Engineer: The target is Activator of Hsp90 ATPase homologue 1/2-like C-terminal domain-containing protein, from Nocardia.

Target sequence: MSTMSILGEVRPEHDPDAGGERVLLHYLRSYKQPVLDVWSACTARDQLARWFGVVSGGNGNLGVDPLDGPVPGPVAVRVEHCVAPHELVAHVDGELIEVRLEQVGVLTNLELVRRHLCPADAPAVGPRWQYLLDRLTAYLEGTPLPSWSAYPKPADEYR

Starting minibinder: MALRLTPEERREFERLLDQGDFAKATAFVERVFEERGLDDEQLVRAVNQNYAGYYRRRRRARR

Predicted structure:
């Protein structure tokens, strides 16, 4: 029986010279909810407030007060690109993320990529995005949201 | 009902993921498990478990 943990993966990010030490984090998830429902969970303020955070601001320049997690106060979110219901590119507290959704048969695929990460930061950053995706999953499924304080943080799996 | 792909099915699934064909990989797994009679809840669980297995095997291969 495989573990219930759905870890992401650290991948090299393009072919840099001796000073280009960038990686990305790659996550895959599938949901039984339709693509429009998953999209709404990721973009609608009233839904984000139930699992991610309370959103303020507009026109792609947002403040988000997280409901839970390692960051105690509001973070800036800047939406770079949004093509409903398939693609969202945003900077969350300066972290560039790309989210892509696709309906595949009866399931919705979600791909999340965290770009431009210093390799030394991956053990700390990887579990955080894993945790956030687990909160999204719990929200969509109507199950209890994981708390950051109790969340297993498998930093070594992101080395 | 088994939520595991056969070795041949796993090779196809992983080939599709290695090529970046996420949608085709998911569709392949859906077809396999729908033919085994899994309902939607079992299906989504099976697909996610097989993604987790893929990444675990890649991680082990790199170490």
């Amino acid at each position: 029986m495989s573990t219930m943990s759905i870890l992401g993966e650290v991948r090299p990010e393009h072919d840099p010279d001796a000073g280009g030490e960038r990686v990305l984090l790659h996550y895959l998830r599938s949901y039984k909810q339709p693509v429009l429902d998953v999209w709404s969970a990721c973009t609608a303020r009233d839904q984000l407030a139930r699992w991610f955070g309370v959103v303020s601001g507009g026109n792609g320049n947002l403040g988000v007060d997280p409901l839970d997690g390692p960051v105690p106060g509001p973070v800036a979110v800047r939406v770079e690109h949004c093509v409903a219901p398939h693609e969202l590119v945003a900077h969350v507290d300066g972290e560039l993320i790309e989210v892509r959704l696709e309906q595949v048969g009866v399931l919705t695929n979600l791909e999340l990529v965290r770009r431009h990460l210093c390799p030394a930061d991956a053990p700390a950053v990887g579990p955080r995005w894993q945790y956030l995706l687990d909160r999204l999953t719990a929200y969509l499924e109507g199950t209890p949201l994981p708390s950051w304080s109790a969340y297993p943080k498998p930093a070594d799996e992101y080395r | 009902m088994a939520l595991r792909l056969t070795p041949e099915e796993r090779r196809e699934f992983e080939r599709l993921l290695d090529q970046g064909d996420f949608a085709k990989a998911t569709a392949f797994v859906e077809r396999v498990f729908e033919e085994r009679g899994l309902d939607d809840e079992q299906l989504v669980r099976a697909v996610n478990q097989n993604y987790a297995g893929y990444y675990r095997r890649r991680r082990r291969a790199r170490r």

Analyst: All structures and binding outcomes here are predictions from a computer model of the interface, not measurements.

Engineer: What happens with leucine in place of Val44? That valine, in the binder's third helix, sits against target Ser30, Tyr31, Lys32 and Leu107.

Analyst: The mutation is computed to be unfavorable, so the starting design remains the parent. Leucine keeps the same neighbors. Elsewhere, binder Asp40 and Arg62 gain contacts, while binder Tyr51 loses its hydrogen bond to target Ser30. The larger side chain may fit only by shifting the helix.

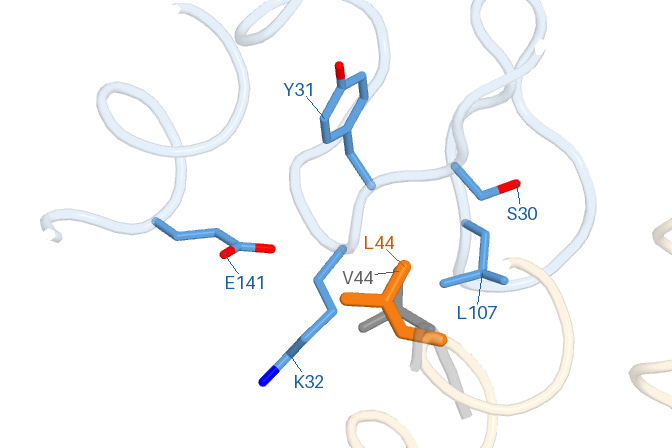
Leucine in place of binder Val44 near target Ser30, Tyr31, Lys32 and Leu107, with the old side chain gray, the new one orange and target residues blue. In every panel, a dashed line is a polar contact in that particular model; only those that persist from model to model count as bonds in the text.

Engineer: Near the end of that helix, Arg62 hydrogen-bonds to the backbone of target Val10. What about glutamine in place of Arg62?

Analyst: It is predicted to be neutral and is not kept. Glutamine loses the bond and only grazes target Glu9, which suggests that the bond contributes little.

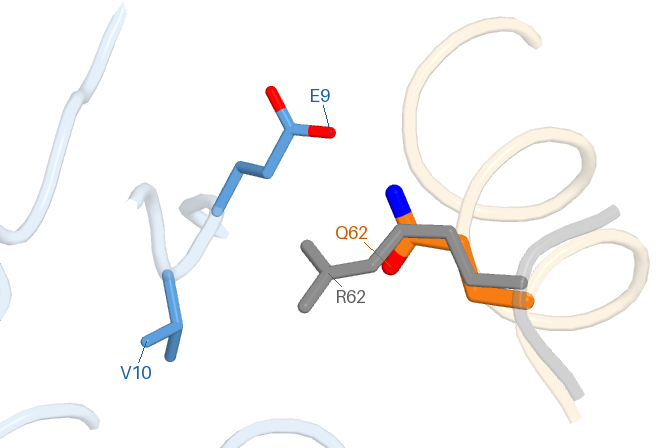
Glutamine in place of binder Arg62, with target Glu9 and Val10.

Engineer: Leu38 lies in a binder loop and has no consistent contact with the target. How does tyrosine in place of Leu38 fare?

Analyst: The modelled interface improves, and this mutant becomes the parent. Tyrosine makes no lasting contact either. Elsewhere, the backbone of binder Phe22 gains a hydrogen bond to target Asn109, binder Asp40 settles against target Val106, and binder Tyr51 loses its bond to target Ser30. The effect looks indirect, perhaps through how the loop positions the helices.

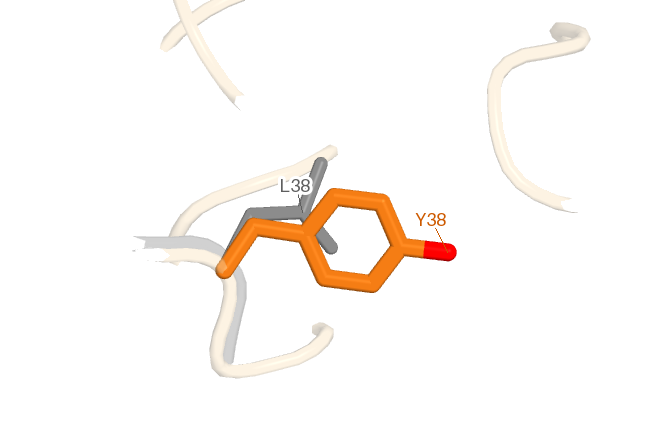
Tyrosine in place of binder Leu38, with no target residue near enough to draw.

Engineer: And glutamate in place of Asp40, the third-helix residue now resting on target Val106?

Analyst: That scores level with the parent, so aspartate stays. Glutamate also touches Val106, whose nonpolar side chain presumably offers a longer acid nothing extra.

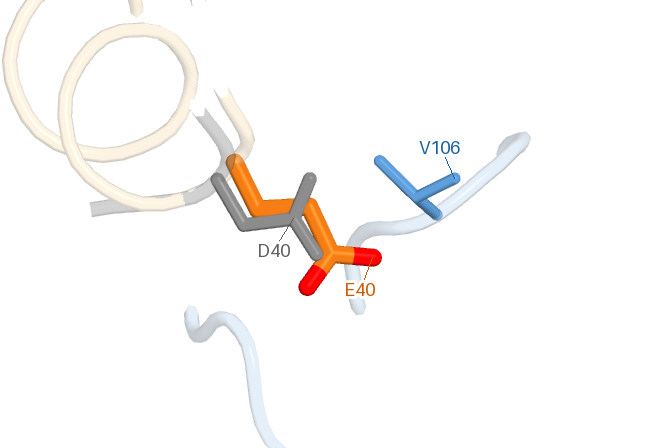
Glutamate in place of binder Asp40, beside target Val106.

Engineer: Tyr55, in the binder's third helix, lies against target Glu9 and Leu28 and hydrogen-bonds to His26. What does phenylalanine in place of Tyr55 do?

Analyst: It comes out ahead in the prediction and is carried forward. Without the hydroxyl, the His26 bond goes, but the ring keeps Glu9 and Leu28 and adds target Ile6. Binder Tyr51 also loses a hydrogen bond to target Asn109. Burying a hydroxyl means stripping water from it, and the His26 bond may not have repaid that cost.

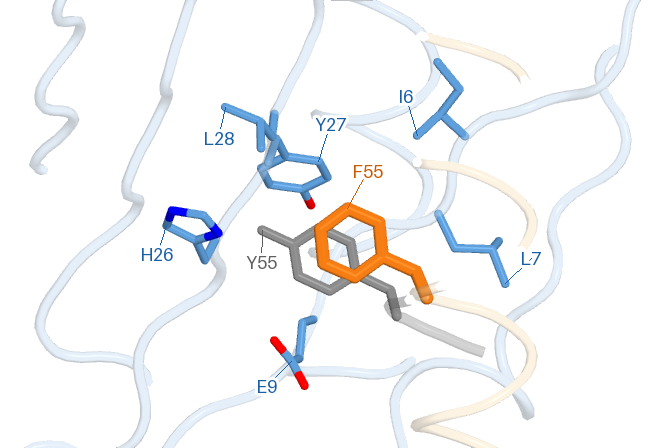
Phenylalanine in place of binder Tyr55, among target Ile6, Glu9, His26 and Leu28.

Engineer: Early in the same helix, Glu41 touches target Lys32 and forms a salt bridge with it. Does aspartate in place of Glu41 matter?

Analyst: The prediction hardly moves, and the parent keeps glutamate. Aspartate preserves both the packing and the salt bridge, probably because the flexible lysine can meet an acid of either length.

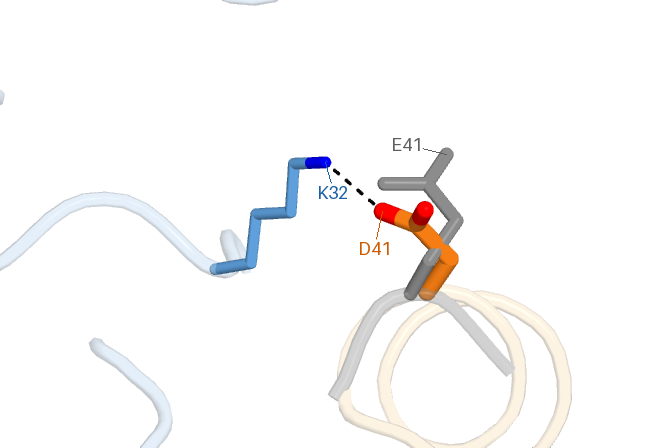
Aspartate in place of binder Glu41, with target Lys32.

Engineer: What about histidine in place of Arg58? This third-helix arginine lies against target Glu9 in a salt bridge, but is also near the positive charge of target Arg11.

Analyst: The mutation is computed to be neutral and is left out. Histidine only brushes Glu9, and binder Val47 loses contact with target Ser30. Since histidine is mostly uncharged, lost attraction and relieved repulsion may cancel.

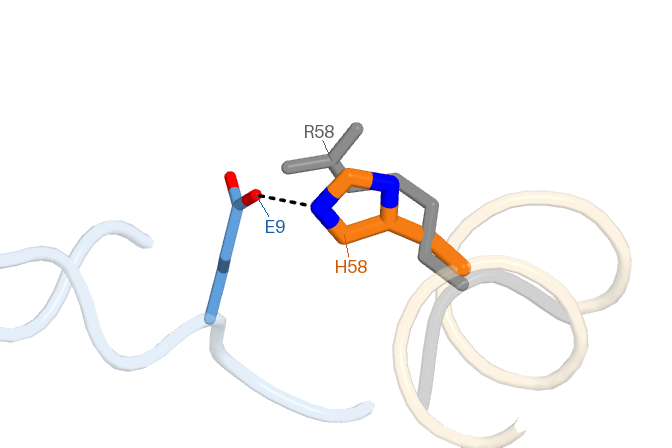
Histidine in place of binder Arg58, with target Glu9.

Engineer: Suppose the charge near Glu9 and Arg11 stays, with lysine in place of Arg58?

Analyst: This mutant scores about the same as the parent, so arginine remains. Lysine reproduces the packing and salt bridge with Glu9, along with the like charge near Arg11. The position seems fairly tolerant.

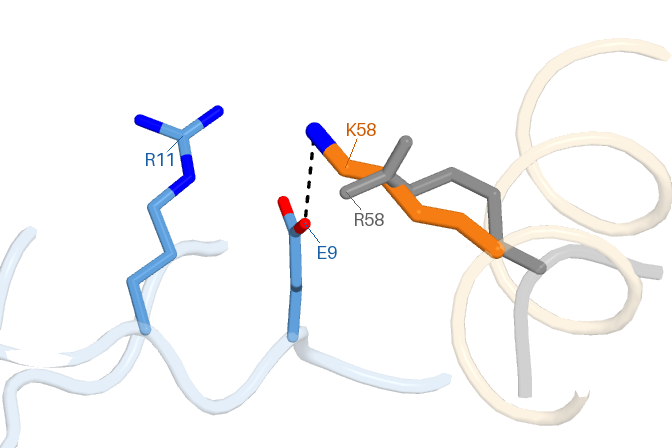
Lysine in place of binder Arg58, with target Glu9 and Arg11.

Engineer: In the binder's first helix, Leu17 only just reaches target Leu28. What comes of phenylalanine in place of Leu17?

Analyst: It is predicted to be deleterious, and leucine is retained. The ring does nestle against Leu28, while binder Tyr51 gains contact with target Arg29 and hydrogen bonds to target Ser30 and Asn109. These gains do not explain the result. One possibility is that the ring crowds the binder's own helices.

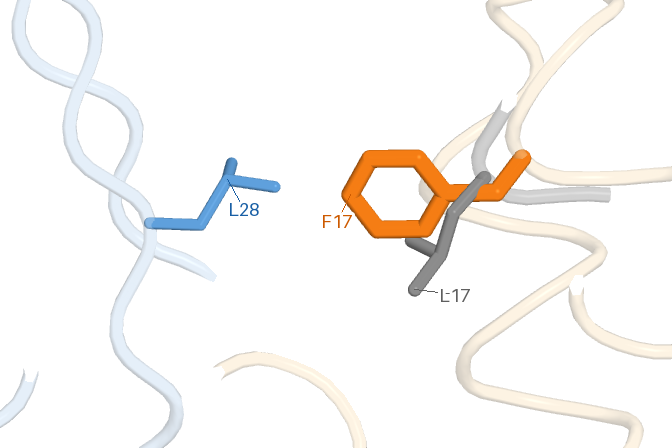
Phenylalanine in place of binder Leu17, beside target Leu28.

Engineer: Arg56, in the binder's third helix, skims target Met4 and Leu7. How about phenylalanine in place of Arg56?

Analyst: The modelled interface is no better or worse, and the parent stands. Phenylalanine finds no stable partner on the target, so this position probably lies too far toward the edge to use those hydrophobic residues.

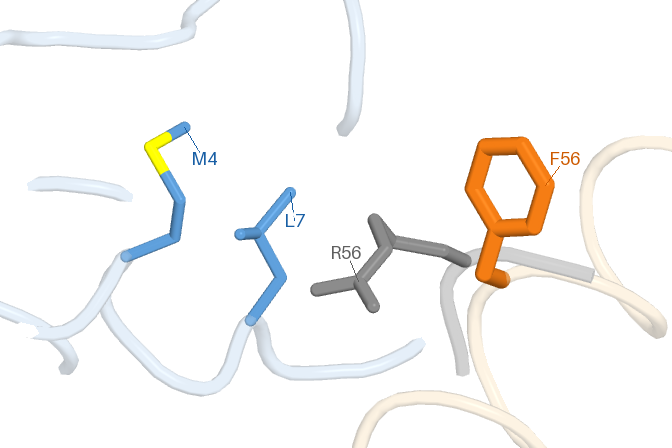
Phenylalanine in place of binder Arg56, with target Met4 and Leu7.

Engineer: Back at the binder valine that meets target Ser30, Tyr31, Lys32 and Leu107, what does isoleucine in place of Val44 give?

Analyst: It scores far below the parent and is discarded. Isoleucine keeps Ser30, Tyr31 and Leu107 but loses Lys32, and binder Val47 comes away from Ser30. It branches near the backbone just as valine does and is only one carbon larger, which suggests a site with very little spare room.

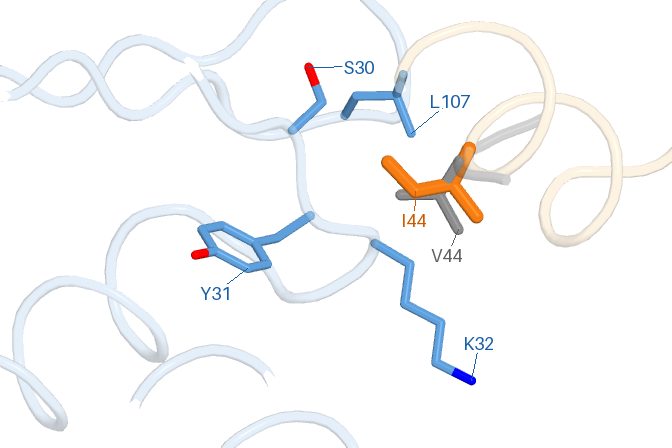
Isoleucine in place of binder Val44, among target Ser30, Tyr31, Lys32 and Leu107.

Engineer: In the parent's third helix, Tyr51 leans on target Leu28 and has no hydrogen bond to the target. What about phenylalanine in place of Tyr51?

Analyst: The mutation is predicted to be beneficial, making this the new parent. The ring holds on to Leu28 and also meets target Arg29. Removing a hydroxyl that lacked a partner across the interface probably makes the ring easier to bury.

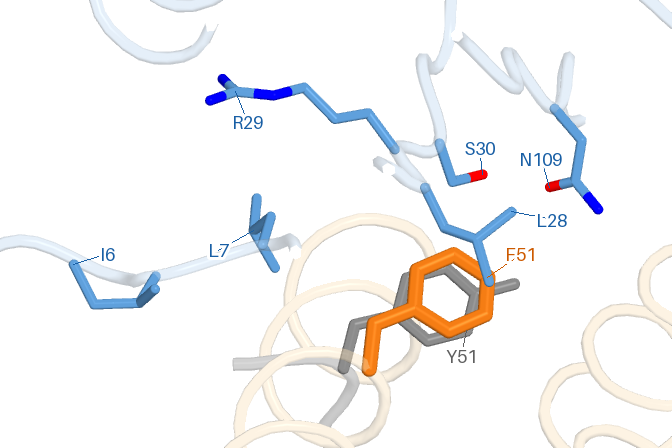
Phenylalanine in place of binder Tyr51, with target residues including Leu28, Arg29, Ser30 and Asn109.

Engineer: And serine in place of Val44, putting a small polar group where the binder touches target Ser30, Tyr31, Lys32 and Leu107?

Analyst: The modelled interface deteriorates sharply, so valine stays. Serine hydrogen-bonds to the Ser30 backbone and still touches Lys32, but gives up Tyr31 and Leu107. The bond apparently cannot replace that nonpolar packing. With leucine and isoleucine also behind, the site seems to select for both size and hydrophobicity.

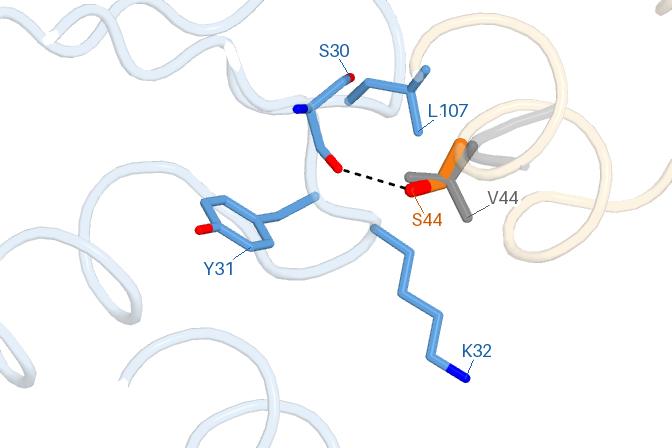
Serine in place of binder Val44, among target Ser30, Tyr31, Lys32 and Leu107.

Engineer: Binder Glu41 still rests against target Lys32 in a salt bridge. What does aspartate in place of Glu41 do now that the parent carries Phe51?

Analyst: Once again it comes out even in the prediction and is not adopted. The contact and salt bridge both survive, so side-chain length seems unimportant in either background.

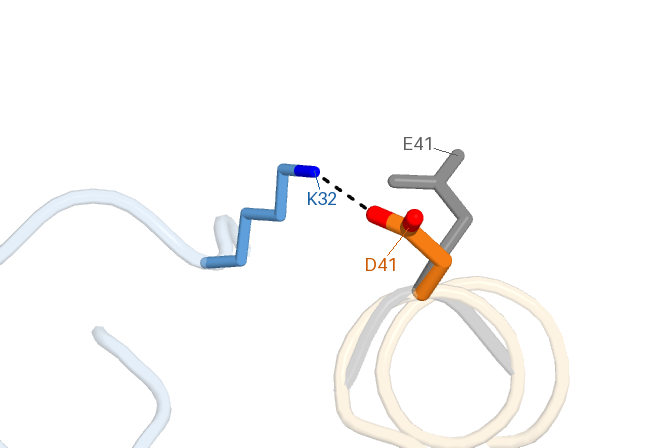
Aspartate in place of binder Glu41, next to target Lys32.

Engineer: In the binder's second helix, Glu30 hydrogen-bonds to the backbone of target Val106 and Leu107 and lies against Leu107. What follows from leucine in place of Glu30?

Analyst: Predicted binding is essentially unchanged, and glutamate remains. Leucine trades the hydrogen bonds for nonpolar contact with target Val104 and Leu107, while binder Arg63 picks up packing and a hydrogen bond to the backbone of target Arg159. The gains may simply balance the losses.

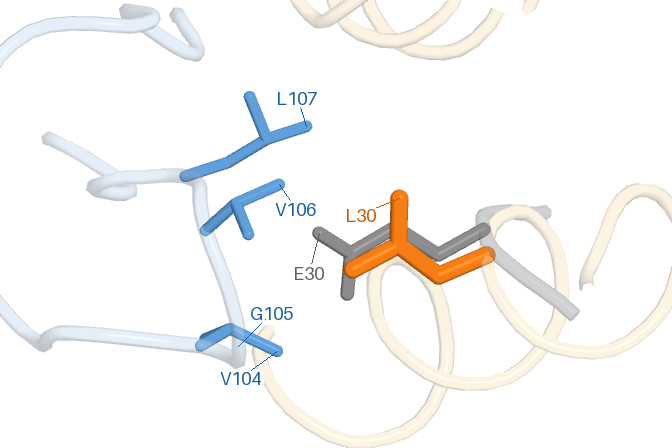
Leucine in place of binder Glu30, with target Val104, Gly105, Val106 and Leu107.

Engineer: Binder Arg62 now has a salt bridge to target Glu9 as well as its bond to the Val10 backbone. What about proline in place of Arg62?

Analyst: It is computed to be neutral, leaving the parent as it is. Proline has no persistent contact with the target. It usually disrupts a helix, but so near the chain's end there is probably little to disrupt, and the arginine's contacts again look dispensable.

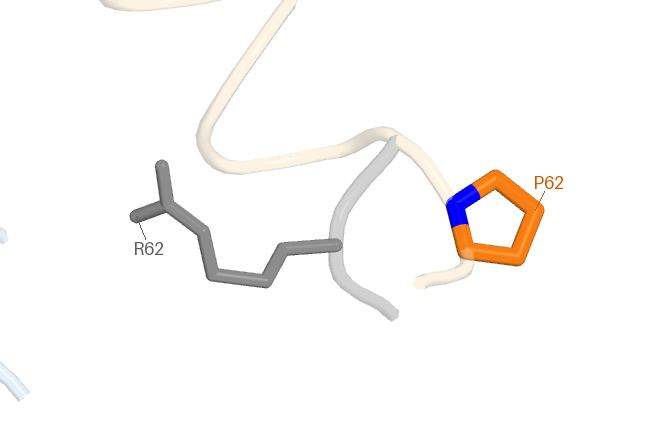
Proline in place of binder Arg62, with the old binder laid onto the new pose and no target residue near enough to draw.

Engineer: Arg59, in the binder's third helix, touches target Ile6 and Glu157, forms a salt bridge with that glutamate, and hydrogen-bonds to the backbone of target Gly8. How does threonine in place of Arg59 fare?

Analyst: It scores on a par with the parent and is not taken up. Threonine retains only the packing against Glu157, while binder Arg62 gains a hydrogen bond to the backbone of target Arg159. That may compensate, or these polar contacts may be worth little where water competes for them.

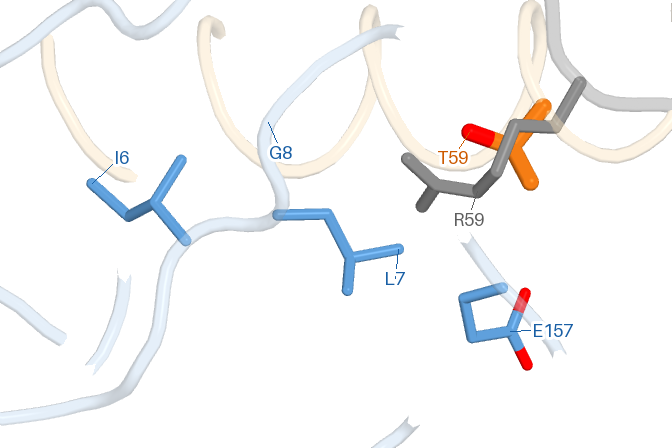
Threonine in place of binder Arg59, with target Ile6, Leu7, Gly8 and Glu157.

Engineer: Which design is best overall?

Analyst: It is the one with tyrosine in place of Leu38, phenylalanine in place of Tyr51 and phenylalanine in place of Tyr55. It comes out far ahead of the start in the prediction, and its interface is modelled with confidence.

Final sequence: MALRLTPEERREFERLLDQGDFAKATAFVERVFEERGYDDEQLVRAVNQNFAGYFRRRRRARR

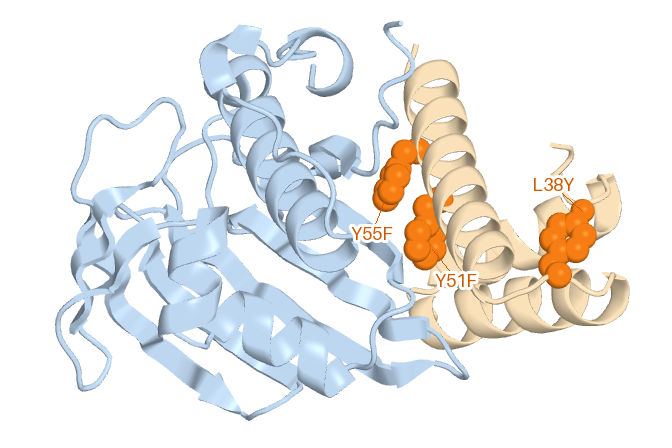
The whole final complex, with the target pale blue, the binder pale orange and the side chains that differ from the start as orange spheres.

Engineer: So what does this target want from a binder?

Analyst: The predictions favor closely fitted nonpolar side chains along the target strand from Leu28 to Tyr31 and on nearby Leu107. Binder position 44 is the most sensitive of those varied, and it favors valine. At binder positions 51 and 55, both against target Leu28, phenylalanine is preferred to tyrosine, even at the price of a hydrogen bond at 55. Tyrosine at loop position 38 also helps, apparently indirectly.

Binder Phe22 and Thr26 extend the interface toward target Val104, Asn109 and Glu111, while binder Val47 and Asn48 meet target Ser30. None of these is varied, so their preferences remain open. The charged positions look more forgiving: either acid serves at 40 and 41, and individual replacements at 30, 56, 58, 59 and 62 are predicted to be neutral.

The predictions argue against a larger side chain or a small polar one at 44, and against phenylalanine at 17, where added contacts come with weaker predicted binding.